Engineer: The target is a DUF427 domain-containing protein from Methanosarcinaceae, and the site mixes greasy side chains, lysines and exposed backbone on strands and loops. How does a helical minibinder satisfy all of those at once?

The target sequence is: MVIMAWYIKWNGALLGKSKKFFMIDGGKYFAPETLNMEYFKDNGNQTSSPKGKLNYYDIVVNGKVNKDAAWYYSEPTEEAIKAINSDFTNYVAFGKGVDLSIYP

The starting binder is: SLEEKERELERLAREFEELRRKVERKDKSEEVRDGIKALKSLIYSPDPEMLLNQFKQVENYYKQKGWDKDPKKRRLLEIVKRHVEVAEQ

Predicted structure:
């Protein structure tokens, strides 16, 4: 059986291969256990949002740094969890040139 | 039967791909293409524990963007909905 998954790539590295995601406000948020967390550095940046505290990772590959290239909710609100019907705590979304492709 | 279920899922996947190509030929928006990729992921590589939630979340986003008001984009959503229904039988 051929199983399709989302492949998450940046700067020649596979950051994750995942089909465990939630879709929140048009963005895909992936389960952290499906990601290669060795490339992720929690940089301590934090912002507030109606869905809770938003935290950021830098992505580091071969000495190159993509600052604030991934983010997650560390403490989502009860209202947001109910509205999305999913506990998306610590699920990770990507931006800033990170490639999301579905393969095969 | 299981054979009938598999044949229906294959038929729906073929219909989806034919229509997707027509839609993407005429609409070059990256946002639309990303939405269609999300629909495609529910046909070809669903997570069985999350499938119903994933479909609901993708459907809500799709409708929020108004894409269900275009007949071909609406049909893409409907094909995936039927595929999810058959897969869950």

Analyst: Initially, its second helix and the following loop lie against the target's Trp6 and Met4, while its third helix covers target residues 19 to 23. All structures and outcomes here are computed predictions, not measurements. Each mutant is compared with the current lead, beginning with this design.

Engineer: Take binder Ser45 to Val together with Met50 to Asp. Ser45 rests on the target's Met4 and hydrogen-bonds to its backbone, while Met50 lies against target Lys20, Phe21 and Phe22.

Analyst: The pair is predicted to weaken binding, and no reliable pose emerges. Losing the hydroxyl could matter, as could putting a charge beside aromatic rings, but the swaps can't be judged separately.

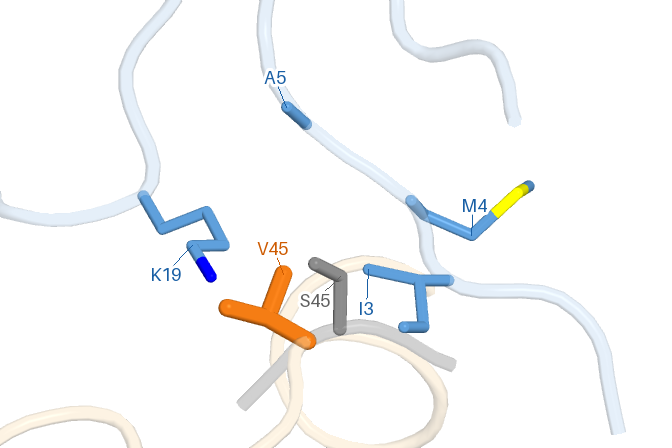
Ser45 to Val near target Ile3, Met4, Ala5 and Lys19, with the old side chain gray, the new one orange and target residues blue. In every panel, a dashed line is a polar contact in that particular model; the text goes by what most predictions agree on, which may be fewer bonds.

Engineer: What about Asp47 to Gln? This loop aspartate only grazes the target's Lys19 and Lys20.

Analyst: That is expected to hurt, and the binder's placement becomes uncertain. A negative charge near lysines may be useful even with little direct contact.

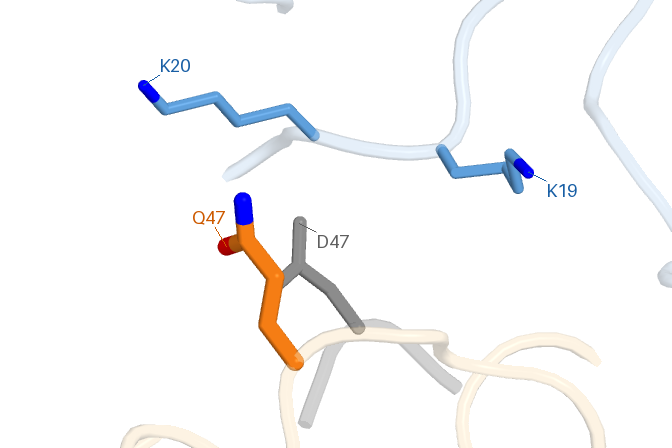
Asp47 to Gln beside target Lys19 and Lys20.

Engineer: And Asp47 to Ser, by the same lysines?

Analyst: The predicted effect is negative, again without a dependable pose. Glutamine is longer and serine shorter, so their shared lack of charge is the likelier cause.

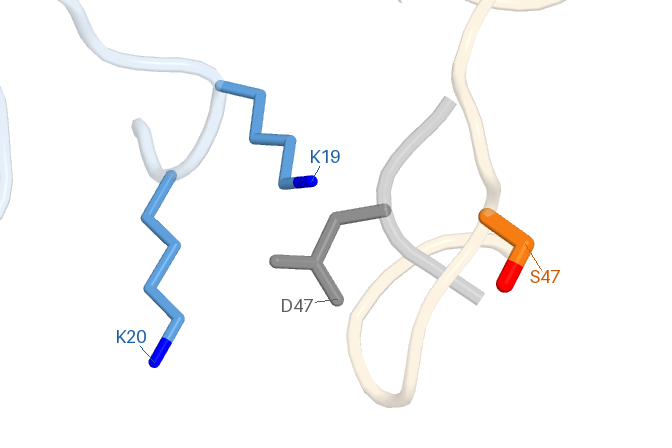
Asp47 to Ser beside target Lys19 and Lys20.

Engineer: Suppose Met50 to Ile comes alone, where methionine covers target Lys20, Phe21 and Phe22.

Analyst: It is predicted to be harmless, with no real gain, so Met50 stays. Isoleucine keeps only the Phe22 contact, and binder Tyr44 gains a backbone hydrogen bond with target Met4. Another hydrophobic side chain can apparently serve here.

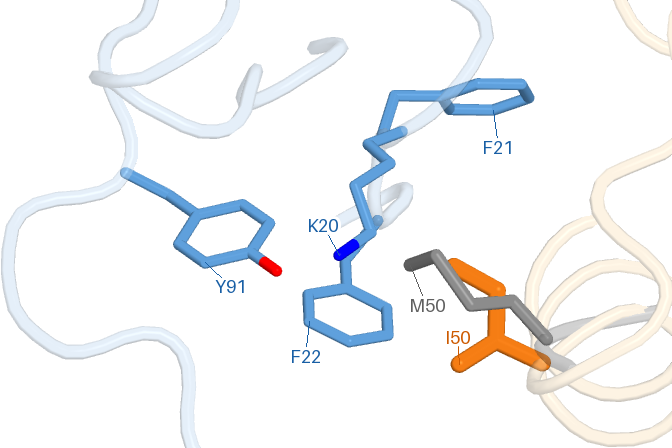
Met50 to Ile among target Lys20, Phe21, Phe22 and Tyr91.

Engineer: How about Val58 to Ser? That third-helix valine sits against the target's Met23.

Analyst: Serine is predicted to impair binding and leaves the pose unsettled. A small hydroxyl side chain is probably a poor partner for greasy methionine.

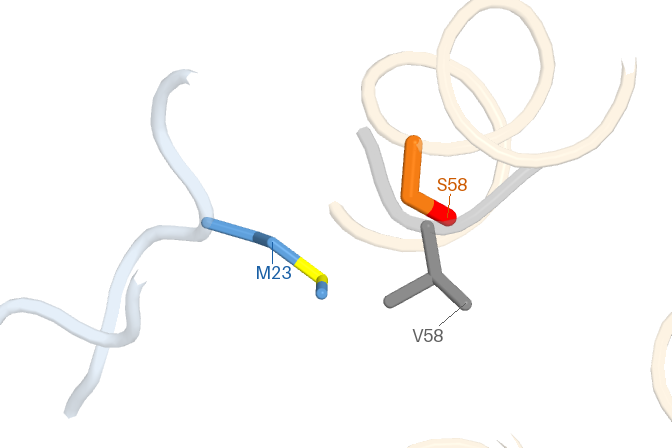
Val58 to Ser near target Met23, with the mutant laid onto the earlier design's pose.

Engineer: Consider Lys40 to Leu with Pro46 to Asp. Lys40, in the second helix, brushes target Met4, and Pro46, in the loop, brushes target Lys19.

Analyst: Together they are predicted to strengthen binding greatly, and this becomes the current lead. Leu40 settles against Met4, while Asp46 touches target Ile3 and Lys19, forming a salt bridge with the lysine. Binder Ser45 lets go of Met4, but Tyr44 bonds to it backbone to backbone and reaches target Val2. Both swaps look chemically well matched, though neither can take sole credit.

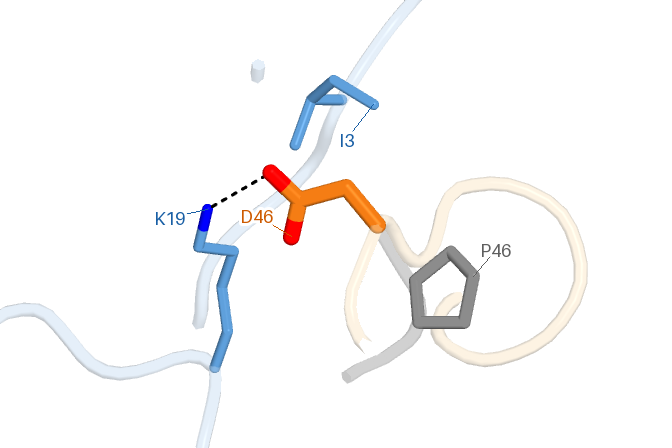
Pro46 to Asp near target Ile3 and Lys19, with the old binder laid onto the new pose.

Engineer: What does Asp47 to Glu do? In this lead, the aspartate just skims target Lys20.

Analyst: It is expected to help a great deal, and Glu47 is carried forward. It lies against both target Lys19 and Lys20, so the extra methylene probably brings the charge closer. Elsewhere, binder Gln57 gains packing with target Ile84, and binder Lys37 leaves target Trp6.

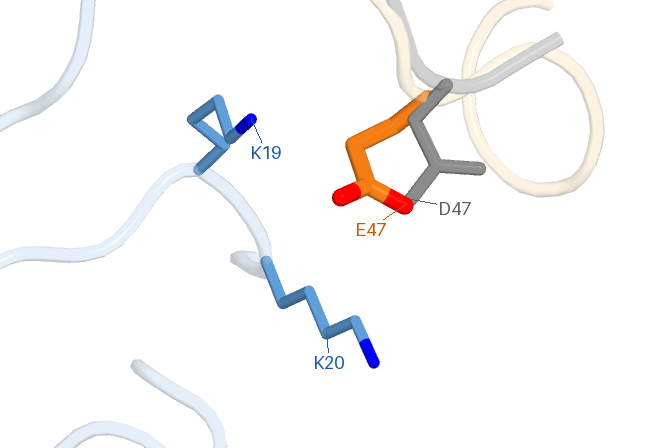
Asp47 to Glu beside target Lys19 and Lys20.

Engineer: Then Glu47 to Val, where glutamate meets those lysines?

Analyst: Valine is predicted to be very harmful. It still touches both, but Tyr44 loses its backbone bond to target Met4, and binder Asn53 and Gln57 lose packing with target Asn85 and Ile84. Contact without the charge seems insufficient.

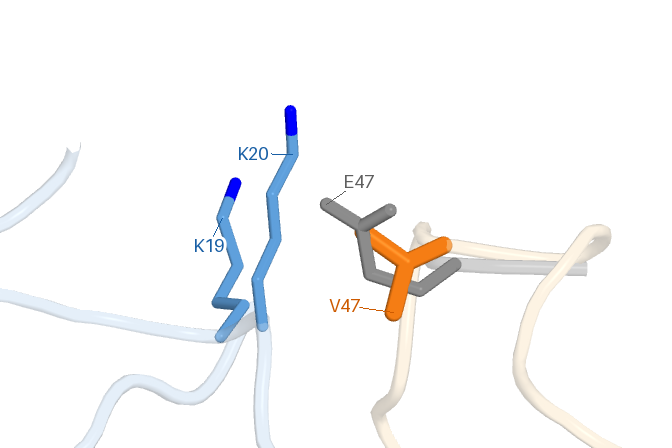
Glu47 to Val beside target Lys19 and Lys20.

Engineer: Take Leu42 to Asn with Glu47 to Ile. Leu42, in the second helix, hardly reaches target Phe21, and Glu47 has its lysine contacts.

Analyst: The predicted effect is strongly negative, with no trustworthy pose. Removing the acid could be enough, judging by valine, so the part Asn42 plays is unknown.

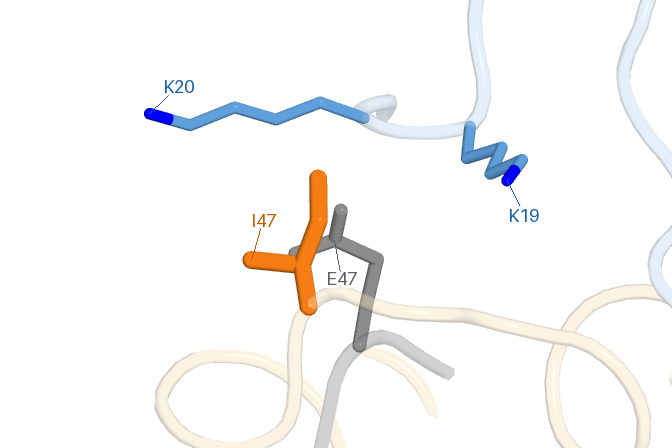
Glu47 to Ile beside target Lys19 and Lys20.

Engineer: And Asp46 to Asn? The aspartate touches target Ile3 and makes the salt bridge to Lys19.

Analyst: This swap is predicted to weaken binding. Asparagine touches the same residues, but a neutral hydrogen bond replaces the salt bridge, and Gln57 loses its packing with target Ile84. The shapes are so similar that charge is the likely difference.

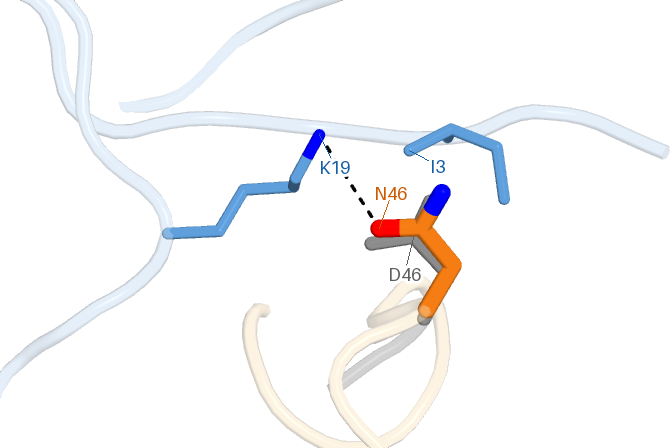
Asp46 to Asn near target Ile3 and Lys19.

Engineer: What about Glu47 to Tyr, against target Lys19 and Lys20?

Analyst: It is expected to hurt badly, and no convincing pose is found. Aromatic rings can pair with lysines, but here a ring seems no substitute for a carboxylate.

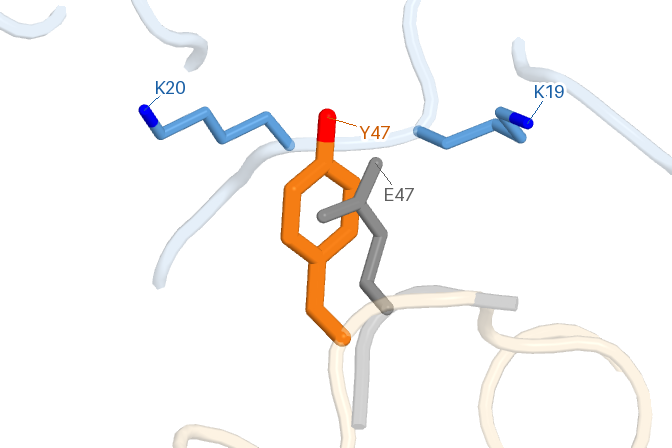
Glu47 to Tyr beside target Lys19 and Lys20.

Engineer: How does Lys37 to Phe fare? This second-helix lysine now rests on the target's Ile102.

Analyst: Phenylalanine is predicted to impair binding severely. It touches target Trp6 as well as Ile102, while Gln57 loses its packing with Ile84. Those contacts don't readily explain so large a drop.

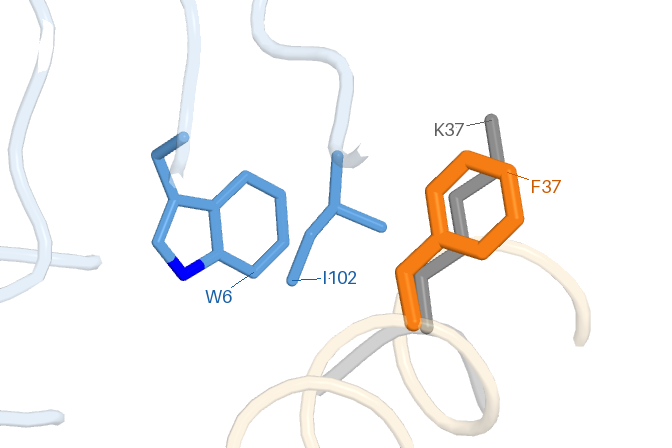
Lys37 to Phe near target Trp6 and Ile102.

Engineer: Consider Pro48 to Tyr, at the start of the third helix. The proline has no consistent contact with the target.

Analyst: Tyrosine is predicted to be helpful, and this mutant becomes the current lead. The ring only grazes target Met1. Binder Lys37 regains target Trp6, Gln54 hydrogen-bonds to the Lys19 backbone, and Tyr61 reaches target Asp25. Leu40 loses its packing with Met4, and Asp46 with Lys19, though the salt bridge remains. The benefit may be indirect, with the proline's removal letting the binder reseat.

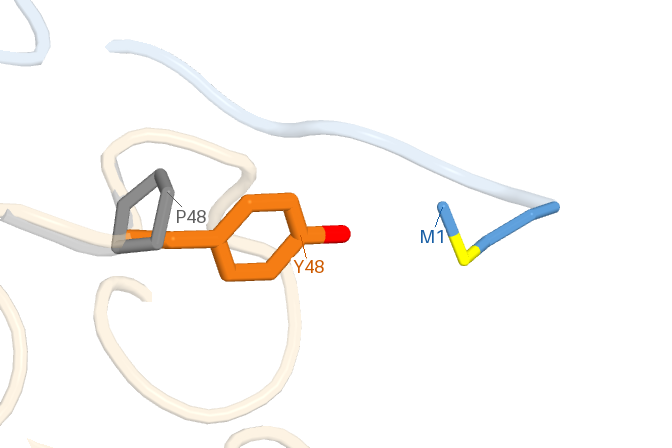
Pro48 to Tyr near target Met1.

Engineer: And Tyr61 to His? Farther along that helix, tyrosine covers target Met23, Asp25 and Gly26.

Analyst: The swap is predicted to weaken binding sharply. Histidine holds no lasting contact with the target, perhaps because its smaller, more polar ring can't span that patch.

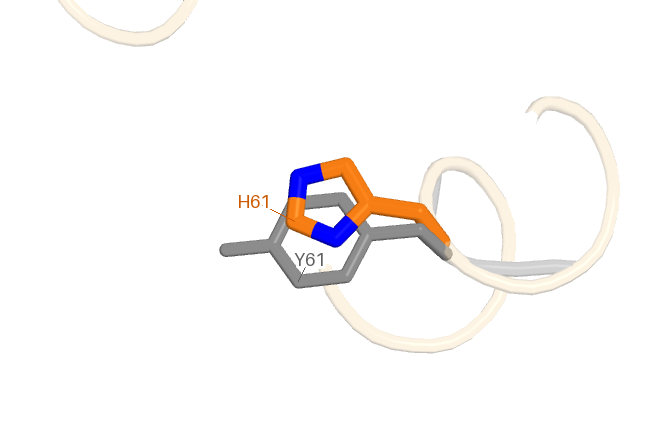
Tyr61 to His, with the old binder laid onto the new pose and no target residue close enough to be drawn.

Engineer: What of Gln57 to Arg? Glutamine lies on target Phe22 and Met23, and hydrogen-bonds to Ser86 and the backbones of Met23 and Ile84.

Analyst: Arginine is predicted to be highly harmful, and the pose becomes unreliable. Glutamine's amide both donates and accepts hydrogen bonds, whereas arginine's bulkier, charged tip only donates, which probably doesn't suit that network.

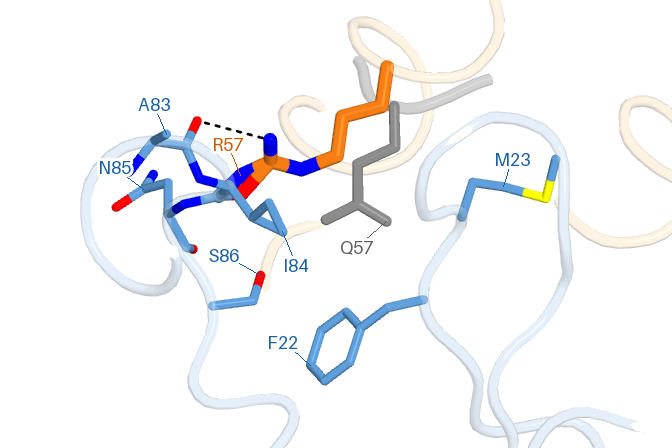
Gln57 to Arg among target Phe22, Met23, Ile84, Asn85 and Ser86.

Engineer: Take Lys37 to Arg, with the lysine now touching target Trp6 and Ile102.

Analyst: Although the charge is kept, the predicted effect is strongly negative, and the binder has no clear placement. Arginine and phenylalanine both end in broad, flat groups, so the spot may need a slender chain, but that is tentative.

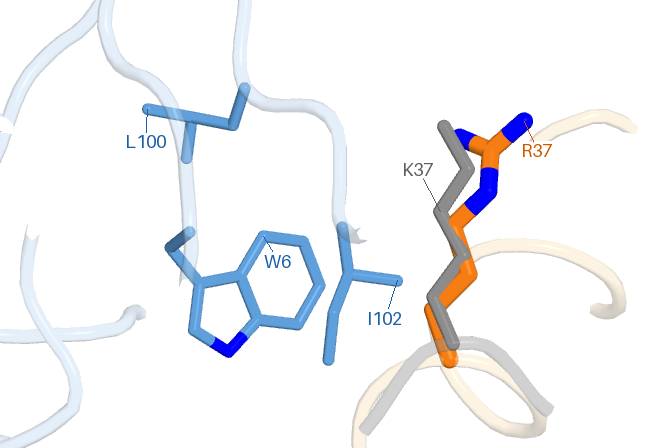
Lys37 to Arg near target Trp6, Leu100 and Ile102.

Engineer: And Asp46 to Val, where aspartate contacts target Ile3 and pairs with Lys19?

Analyst: Valine is expected to hurt greatly, with no credible pose. Like asparagine it gives up the charge, and its side chain can't hydrogen-bond either, which may explain the larger penalty.

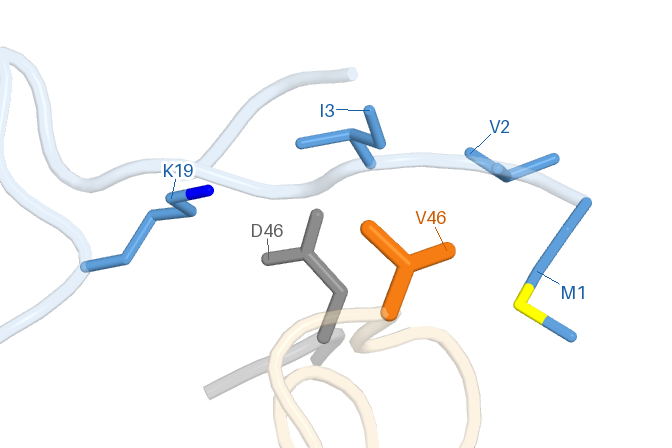
Asp46 to Val near target Met1, Val2, Ile3 and Lys19.

Engineer: Which design comes out best overall?

Analyst: The one carrying Lys40 to Leu, Pro46 to Asp, Asp47 to Glu and Pro48 to Tyr. Its interface is confidently modelled, and it is predicted to bind far better than the start.

Its sequence is: SLEEKERELERLAREFEELRRKVERKDKSEEVRDGIKALLSLIYSDEYEMLLNQFKQVENYYKQKGWDKDPKKRRLLEIVKRHVEVAEQ

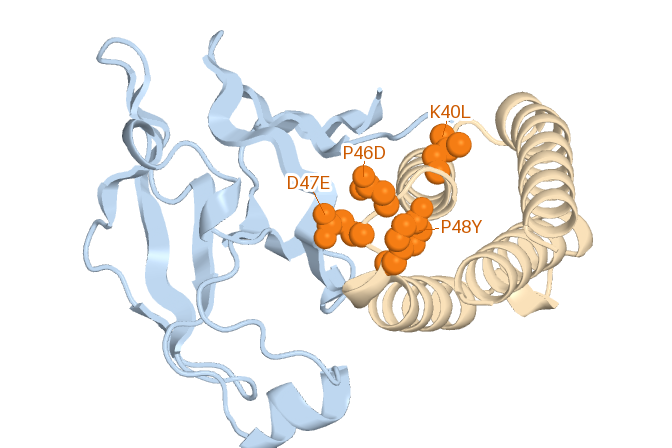
The whole final complex, with the target pale blue, the binder pale orange and side chains that differ from the start as orange spheres.

Engineer: So what does this target want from a binder?

Analyst: The predictions favor acids facing its Lys19 and Lys20, namely Asp46 for the salt bridge and Glu47 for reach. They favor hydrophobic cover for its Phe22 and Met23, from Met or Ile at binder position 50, Val58 and Tyr61, with Gln57's amide linking target Met23, Ile84 and Ser86. Lys37 is preferred against target Trp6 and Ile102, and tyrosine over proline at 48. Binder Tyr44, Asn53 and Gln54 also bond to target backbone, though no swap tests them. The predictions argue against neutral residues at 46 or 47, Phe or Arg at 37, Arg at 57, and smaller, more polar side chains at 58 or 61.